# Recognition of a DUF5395 family protein by a nanobody

The target, a DUF5395 family protein from Rhodospirillales: MKSDIDMIISHDGEKWIARNDSIAVEGRSFPELDANLVESLRESGRYDGSRLTVFMGFDITTIPSWIHQYAPHYFNRYVHVDV

The starting nanobody: QVQLVESGGGLVQPGGSLRLSCAASGSSGNVLFRGWYRQAPGKQRELVAHIFIFGGTKYADSVKGRFTISRDNAKNTVYLQMNSLKPEDTAVYYCNELRIEDESPNGEYVRLKTSWGQGTQVTVSS

Modelled complex:
């Protein structure tokens, strides 16, 4: 699946963080993160009325190496948004 | 099909108060938030406030301390209490709903959908 926007997702122990060169959003849960993403896209003015696919790829370098074999696939996400 | 109907707008003097209501009809599935945006003539639409289905709120800096968003789940209605109104609050206020239309169990895939109301005019003028 091709994405319109690519982001890196991580977790700092309190919240999820998704970011790229243009956008940074946070949320205590995926629903909150996704809601804040939609708001950020609307505020930019670049995507008004668009349907977009956002890919959030997990930054594997931010988690302990012992967990990599168990966890990394659980954090990659495709978020389809109707801005 | 979800329909959002705003009410409570009007003309008020600076320093006054208004309470906006947004009633939702139809099945909307998994709502993430309902909220309010506003748009003044010649300006971009901006967020005013949103409220998550189970709590949590967010406000624009320009309205913090003056506006309060709340909900009544039994009436499927969201309210915006606007106090200490200023001329700069003059705008059309739009109710907005963001919901999950489809999702995987673990969050790897989610489809979000937006619904908008028709708007209610708020005018703050002496």
């Amino acid at each position: 699946m091709k994405s319109d926007i690519d982001m890196i997702i991580s977790h700092d122990g309190e919240k999820w963080i998704a970011r790229n060169d243009s956008i940074a959003v946070e949320g205590r849960s995926f629903p909150e993160l996704d809601a804040n993403l939609v708001e950020s896209l609307r505020e930019s003015g670049r995507y008004d009325g668009s349907r977009l696919t956002v890919f959030m790829g997990f930054d594997i370098t931010t988690i302990p190496s012992w967990i990599h074999q168990y966890a990394p696939h659980y954090f990659n996400r495709y978020v389809h948004v109707d801005v | 099909q979800v329909q959002l109907v705003e009410s409570g707008g009007g003309l008020v003097q600076p320093g006054g108060s208004l309470r906006l209501s947004c009633a939702a009809s139809g099945s909307s599935g998994n709502v993430l938030f309902r909220g309010w945006y506003r748009q003044a003539p010649g300006k971009q639409r901006e967020l005013v406030a949103h409220i998550f289905i189970f709590g949590g709120t967010k406000y624009a800096d320009s309205v913090k301390g003056r506006f309060t968003i709340s909900r009544d789940n039994a009436k499927n209605t969201v309210y915006l209490q606007m106090n200490s109104l200023k001329p700069e609050d003059t705008a059309v206020y739009y109710c907005n709903e963001l919901r999950i239309e489809d999702e995987s169990p673990n969050g790897e895939y989610v489809r979000l959908k937006t619904s908008w109301g028709q708007g209610t005019q708020v005018t703050v003028s002496s």

Residues are numbered sequentially along each chain, without an antibody numbering scheme. The structures, like every gain or loss of binding described here, are computed rather than measured.

The site has two parts. A target helix presents P31, E32, A35, V38, E39 and R42 to all three CDRs and the adjoining framework. Beside it, a target strand running from R77 to D82 pairs with the backbone of CDR3. The best design so far serves as the parent sequence for each mutant.

## 1. G107V/V110L

The predicted affinity conferred by G107V/V110L trails far behind that of the parent sequence. In the parent, the G107 backbone hydrogen-bonds to target R77, while V110 pairs with target Y78 and H80 and packs against V79. The mutant has no reliable bound structure. Valine restricts backbone angles open to glycine, and leucine favors strands less than valine does, so either may disturb the pairing.

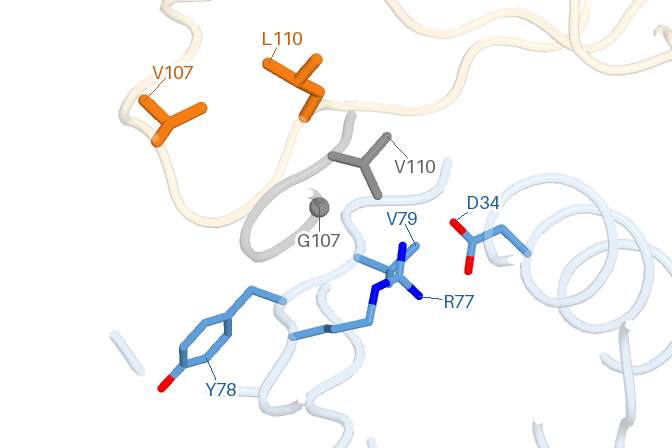
V110L and G107V overlaid on the parent's pose near target D34, R77, Y78 and V79, with old side chains gray, new ones orange and target residues blue. Here and below, any dashes link polar atoms that lie close in one sampled model; some don't hold up in repeat predictions, and the text doesn't count them.

## 2. L32F/F52W

Bearing L32F/F52W, the nanobody is predicted to bind much less strongly. L32 in CDR1 rests on target P31, and F52 in CDR2 on target E32 and A35. With both enlarged, the complex cannot be modelled with confidence, which suggests limited room against the helix.

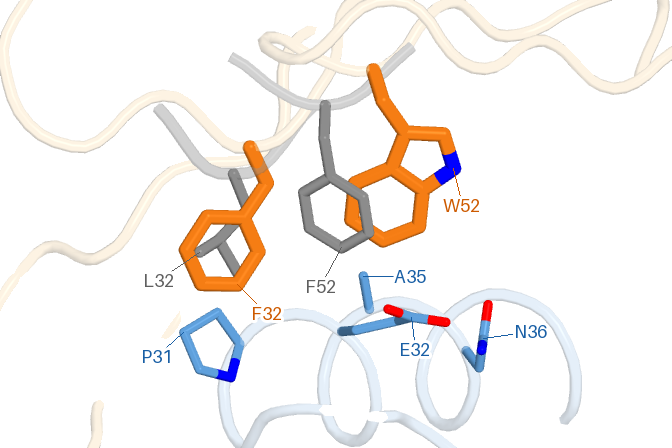
F52W and L32F beside target P31, E32, A35 and N36.

## 3. K58R/E108N/Y109D

Relative to the parent sequence, K58R/E108N/Y109D is predicted to favor complex formation. In CDR2, R58 keeps the lysine's salt bridge to target E39, packs against that residue and adds a hydrogen bond to target N36, as its broad guanidinium group allows. N108 retains the backbone pairing with target Y78 and now leans on R77. Y109 only grazed target Y78, whereas D109 hydrogen-bonds to target H80.

The new polar contacts plausibly outweigh the loss of V110's packing on target V79. All three substitutions are carried forward.

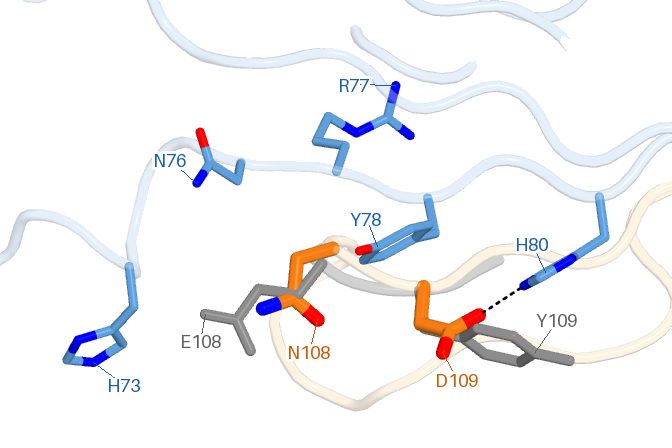
E108N and Y109D near target N76, R77, Y78 and H80.

## 4. F33L/L98W/D109W

The computed affinity conferred by F33L/L98W/D109W falls far short of the parent's. F33 had covered target A35 and E39, L98 had met target V38, and D109 had bonded to target H80. No dependable pose remains. Tryptophan may be too large for the space at 98, and it removes the carboxylate at 109.

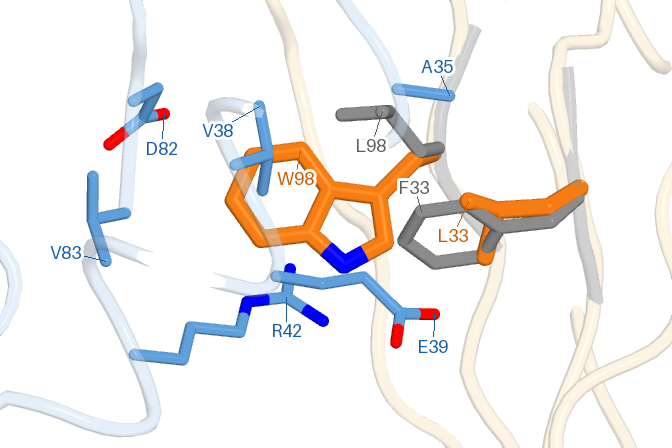
F33L and L98W overlaid on the parent's pose near target A35, V38, E39 and R42.

## 5. G107V/D109K/L112M

With G107V/D109K/L112M, the nanobody is expected to bind far more weakly. The parent's G107 and D109 bond to target R77 and H80, while L112 pairs with H80 and packs on target V79 and V81. The mutant's placement is uncertain. A stiffer backbone, a reversed charge and a more flexible hydrophobic side chain could each unsettle CDR3.

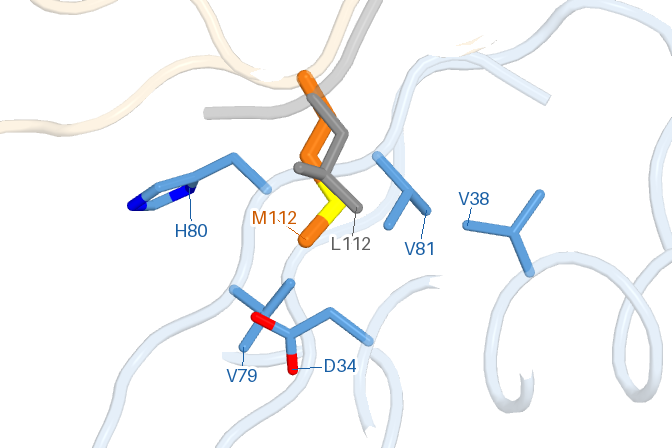
L112M overlaid on the parent's pose near target D34, V38, V79 and V81.

## 6. V110D/T114D

In the model, V110D/T114D strongly disfavors complex formation. V110 had paired with the target strand, and T114 had hydrogen-bonded to target R42 and the D82 backbone. No convincing complex emerges. Aspartate is a poor strand former, and these two may also be repelled by target D34 and D82.

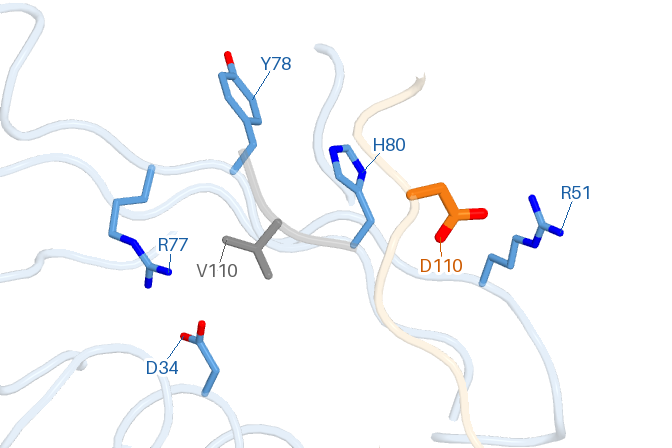
V110D overlaid on the parent's pose near target D34, R77, Y78 and H80.

## 7. F52Y/L98W/K113N

The predicted affinity of F52Y/L98W/K113N lies far below that of the parent sequence. The substitutions enlarge F52 and L98, which pack on target A35 and V38, and remove K113's salt bridge to target D82. The binding mode is unresolved. L98W recurs from mutant 4, consistent with crowding at the helix, though it is not tested alone.

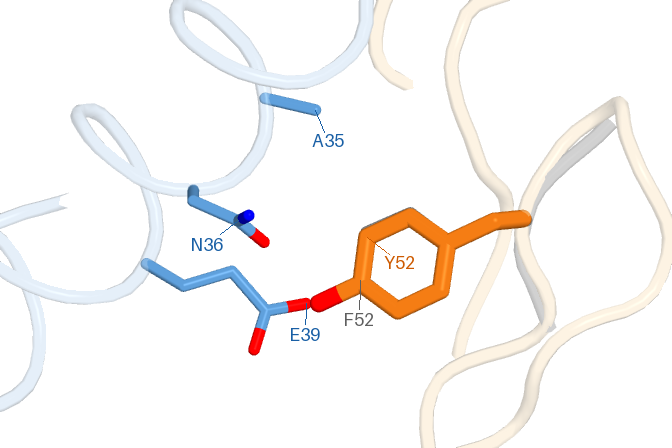
F52Y overlaid on the parent's pose near target A35, N36 and E39.

## 8. V110G/L112R/K113R

Bearing V110G/L112R/K113R, the nanobody binds much less strongly in the calculation, and its position on the target is ill defined. Arginine could in principle preserve K113's salt bridge to target D82. The likelier costs are a flexible glycine in the paired strand and a charge where L112 met target V79 and V81.

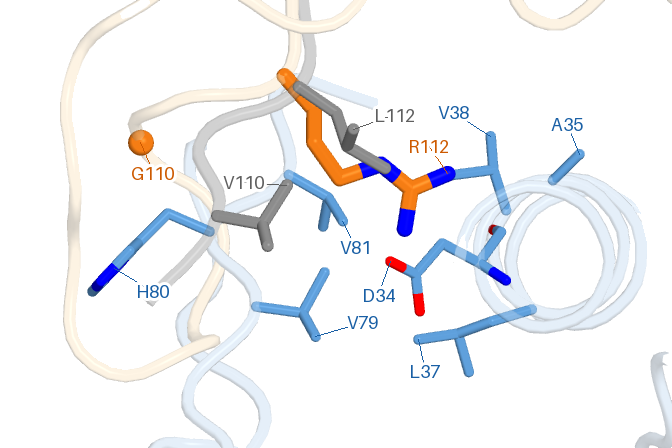
L112R and V110G overlaid on the parent's pose near target D34, V38, V79 and V81.

## 9. L32M/D109N

Relative to the parent sequence, L32M/D109N is predicted to disfavor complex formation sharply. L32 had packed on target P31 and A35, and D109 had bonded to target H80. Both changes are conservative, yet no trustworthy pose results. Branching at 32 or charge at 109 may matter, but the contacts do not explain so large a loss.

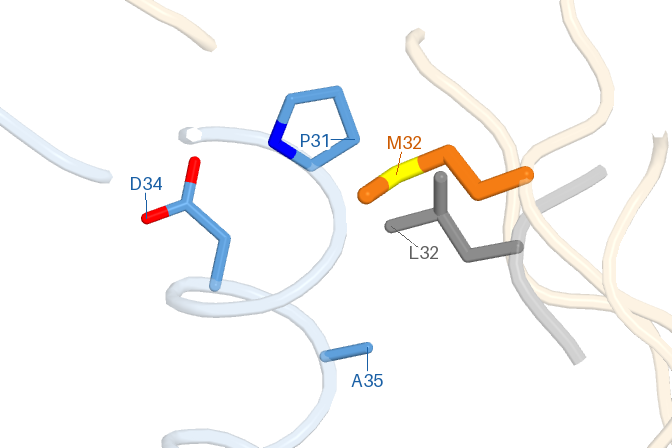
L32M beside target P31, D34 and A35.

## 10. F33N/H50N/T114Y

The modelled affinity conferred by F33N/H50N/T114Y trails the parent's by a wide margin. Both asparagines hydrogen-bond to target E39, but the packing supplied by F33 and H50 is gone. Y114 lies against target V38 and R42 and pairs with the D82 backbone, giving up threonine's hydrogen bond to R42. Binder R58 also loses its salt bridge to target E39, and binder N96 its bond to target R42. The new contacts apparently fail to compensate.

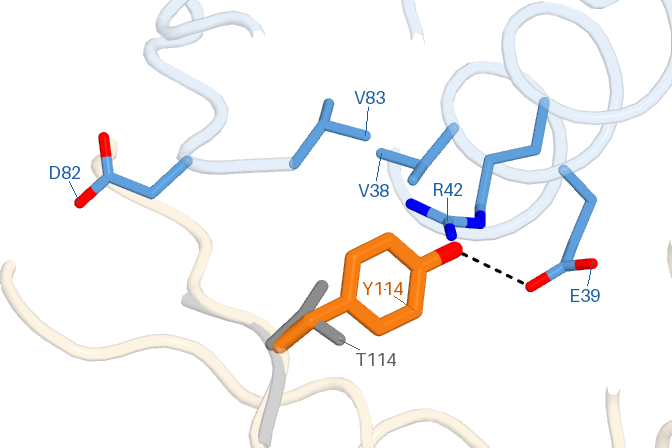
T114Y beside target V38, E39, R42 and D82.

## 11. L32I/F33L/R111T

Carrying L32I/F33L/R111T, the nanobody is predicted to bind more strongly. I32 stays on target P31 but leaves A35, and L33 merely brushes target A35, where phenylalanine packed on both A35 and E39. T111 keeps the contact with target H80 while removing a positive charge near target R51.

Elsewhere, F52 gains packing on target E32 and T114 rearranges its hydrogen bonds to target D82, although N96 and L98 release target R42 and V38. Relief of repulsion is a plausible source of the gain. The presence of F33L also suggests that the tryptophans were the larger problem in mutant 4. This mutant becomes the parent sequence.

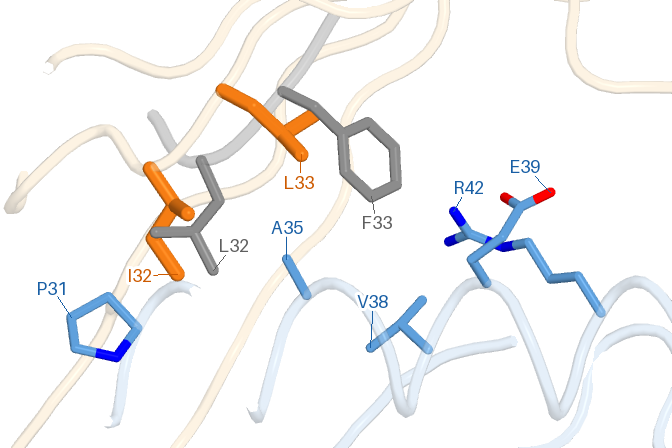
L32I and F33L beside target P31, A35, V38 and E39.

## 12. N108P/K113T/T114D

Against the new parent, N108P/K113T/T114D is computed to disfavor complex formation strongly. P108 still pairs with target Y78, while T113 loses the lysine's faint contact with target D82. D114 forms a salt bridge to target R42 but surrenders threonine's bonds to D82. Binder P105 and N106 newly touch target P31 and F30, hinting at a shifted loop. The salt bridge seems a poor exchange for a residue that links helix and strand.

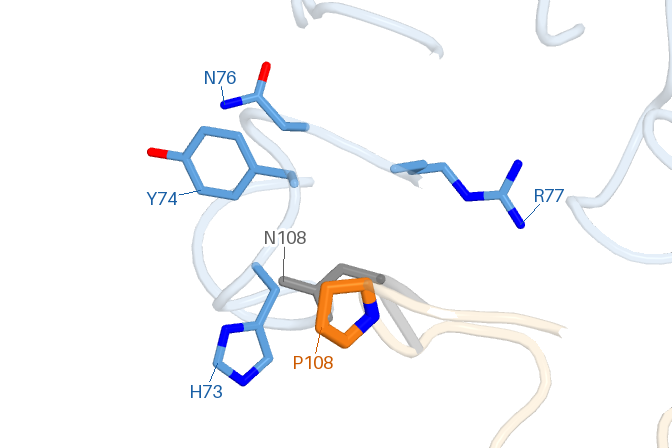
N108P near target H73, Y74, N76 and R77.

## 13. N108K/L112K

The expected affinity conferred by N108K/L112K is far lower than the parent's. N108 had paired with target Y78, and L112 had nestled against target D34, V79 and V81. The mutant cannot be placed reliably. As with arginine, a charge at 112 probably suits the two valines poorly, despite the neighboring aspartate.

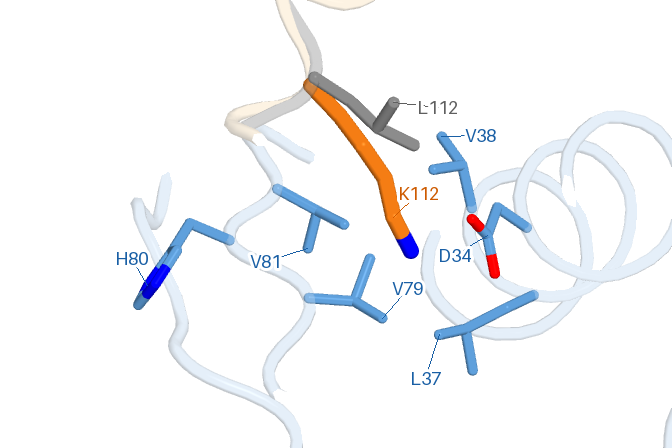
L112K overlaid on the parent's pose near target D34, V38, V79 and V81.

## 14. R58N/V110L/T114D

Bearing R58N/V110L/T114D, the nanobody is predicted to bind far less strongly, with no well-defined complex. R58 only skims target N36 in this parent. The greater cost probably comes from altering V110, which pairs with the target strand, and T114, which bonds to target R42 and D82.

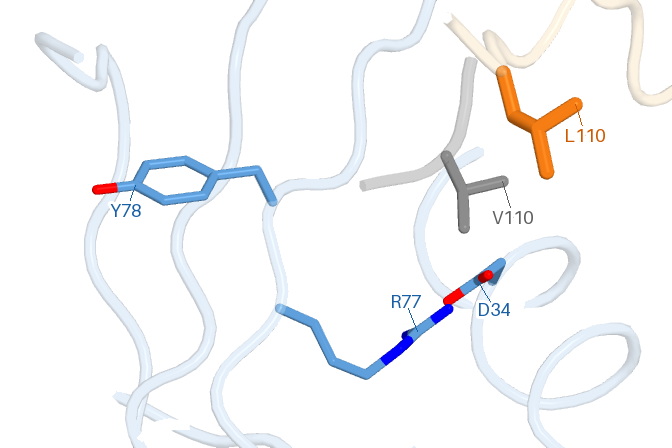
V110L overlaid on the parent's pose near target D34, R77 and Y78.

## 15. R58Q/G107R

Relative to the parent sequence, R58Q/G107R appears in the model to disfavor complex formation. Q58, like the arginine, scarcely reaches target N36, and position 107 trades a glancing contact with target R77 for one with Y78. D109 gains packing on target H80, but K113 now lies close to target R51, a repulsion that may contribute. The pose survives, so glycine at 107 is not indispensable to it.

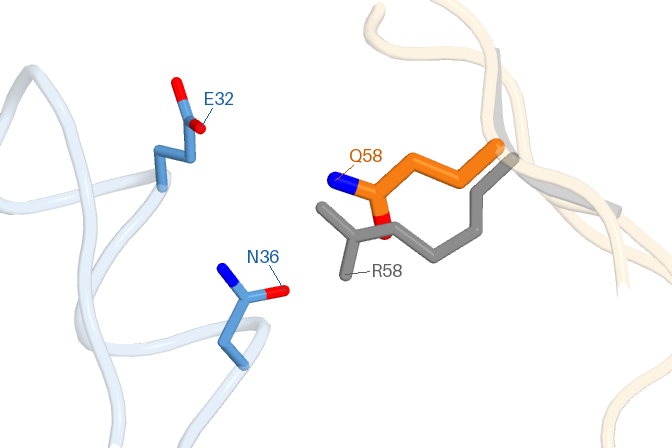
R58Q near target E32 and N36.

## 16. I32L/R58K/D109Y

The predicted affinity conferred by I32L/R58K/D109Y, which restores three starting residues, is far below the parent's. L32 remains on target P31, K58 forms a salt bridge to target E39, and Y109 packs on target M1 and Y78. Binder N96, L98 and N108 also gain contacts. However, hydrogen bonds from position 109 to target H80 and from T114 to target D82 disappear. These may be especially valuable, though the contacts do not fully account for the drop.

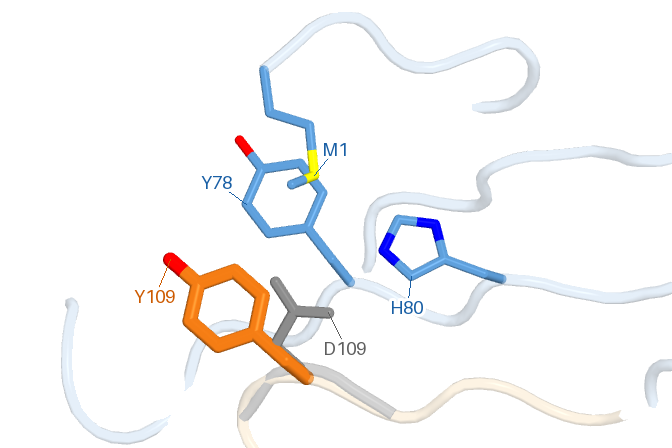
D109Y beside target M1, Y78 and H80.

## 17. R58N/N108Y/T111D

With R58N/N108Y/T111D, the nanobody is expected to bind less strongly. N58 makes no lasting contact, and Y108 preserves the pairing with target Y78. D111 exchanges packing on target H80 for a salt bridge to target R51, but K113 now presses against that same arginine. Binder Q44 gains a bond to the target E43 backbone, while T114 loses one to target D82. These costs seem to exceed the benefit of the ion pair.

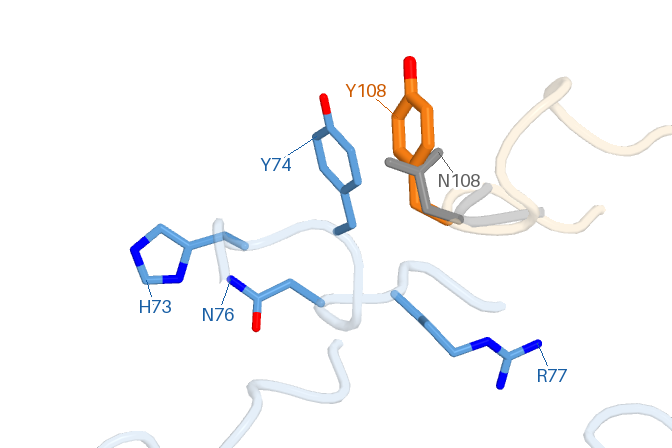
N108Y near target H73, Y74, N76 and R77.

## 18. H50R/F52L

Relative to the parent sequence, H50R/F52L is predicted to favor complex formation. H50 had no persistent contact in this parent, whereas R50 hydrogen-bonds to target N36 and both packs against and forms a salt bridge with target E39. The smaller L52 keeps the contact with target E32 and gives up A35, perhaps leaving room for the arginine. Both substitutions are kept.

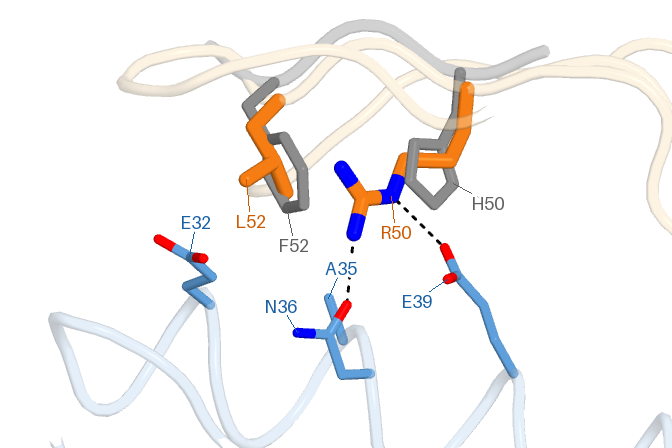
F52L and H50R beside target E32, A35, N36 and E39.

## The resulting design

Mutant 18 is the best overall, with a confidently modelled interface and predicted binding far stronger than at the start. It carries L32I/F33L/H50R/F52L/K58R/E108N/Y109D/R111T.

Its sequence: QVQLVESGGGLVQPGGSLRLSCAASGSSGNVILRGWYRQAPGKQRELVARILIFGGTRYADSVKGRFTISRDNAKNTVYLQMNSLKPEDTAVYYCNELRIEDESPNGNDVTLKTSWGQGTQVTVSS

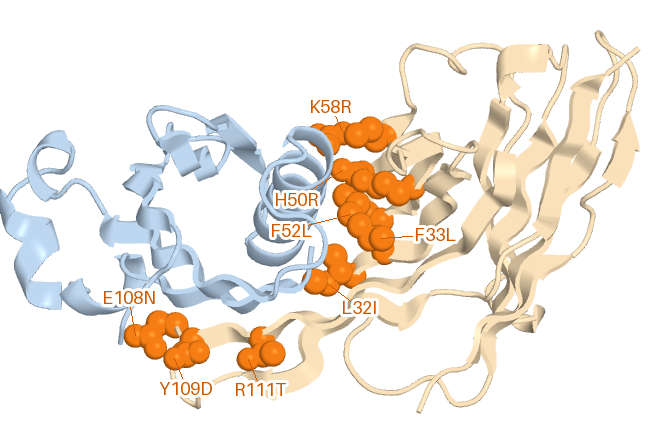
The final complex, with the target pale blue, the nanobody pale orange and side chains that differ from the start as orange spheres.

## What the target asks of a binder

Because every mutant combines substitutions, preferences at single positions remain inferences.

Along the target strand, the predictions favor a CDR3 that pairs with Y78 and H80 through binder positions 108, 110 and 112. They favor valine at 110, leucine at 112 against target V79 and V81, aspartate at 109 to bond with target H80, and neutral threonine at 111. Threonine at 114 links target R42 and D82, with framework Y37 and W116 also packing on R42.

On the helix, the predictions favor arginines at binder positions 50 and 58, directed at target N36 and E39, and moderate, branched aliphatic residues at 32, 33, 52 and 98.

They argue against added aromatic bulk at 32, 52 and 98, charge at 112, and replacing V110 or T114. Positive charge near target R51 also looks unfavorable, although the final design still has K113 there. An added salt bridge does not appear to pay when it comes with weaker attachment to the target strand.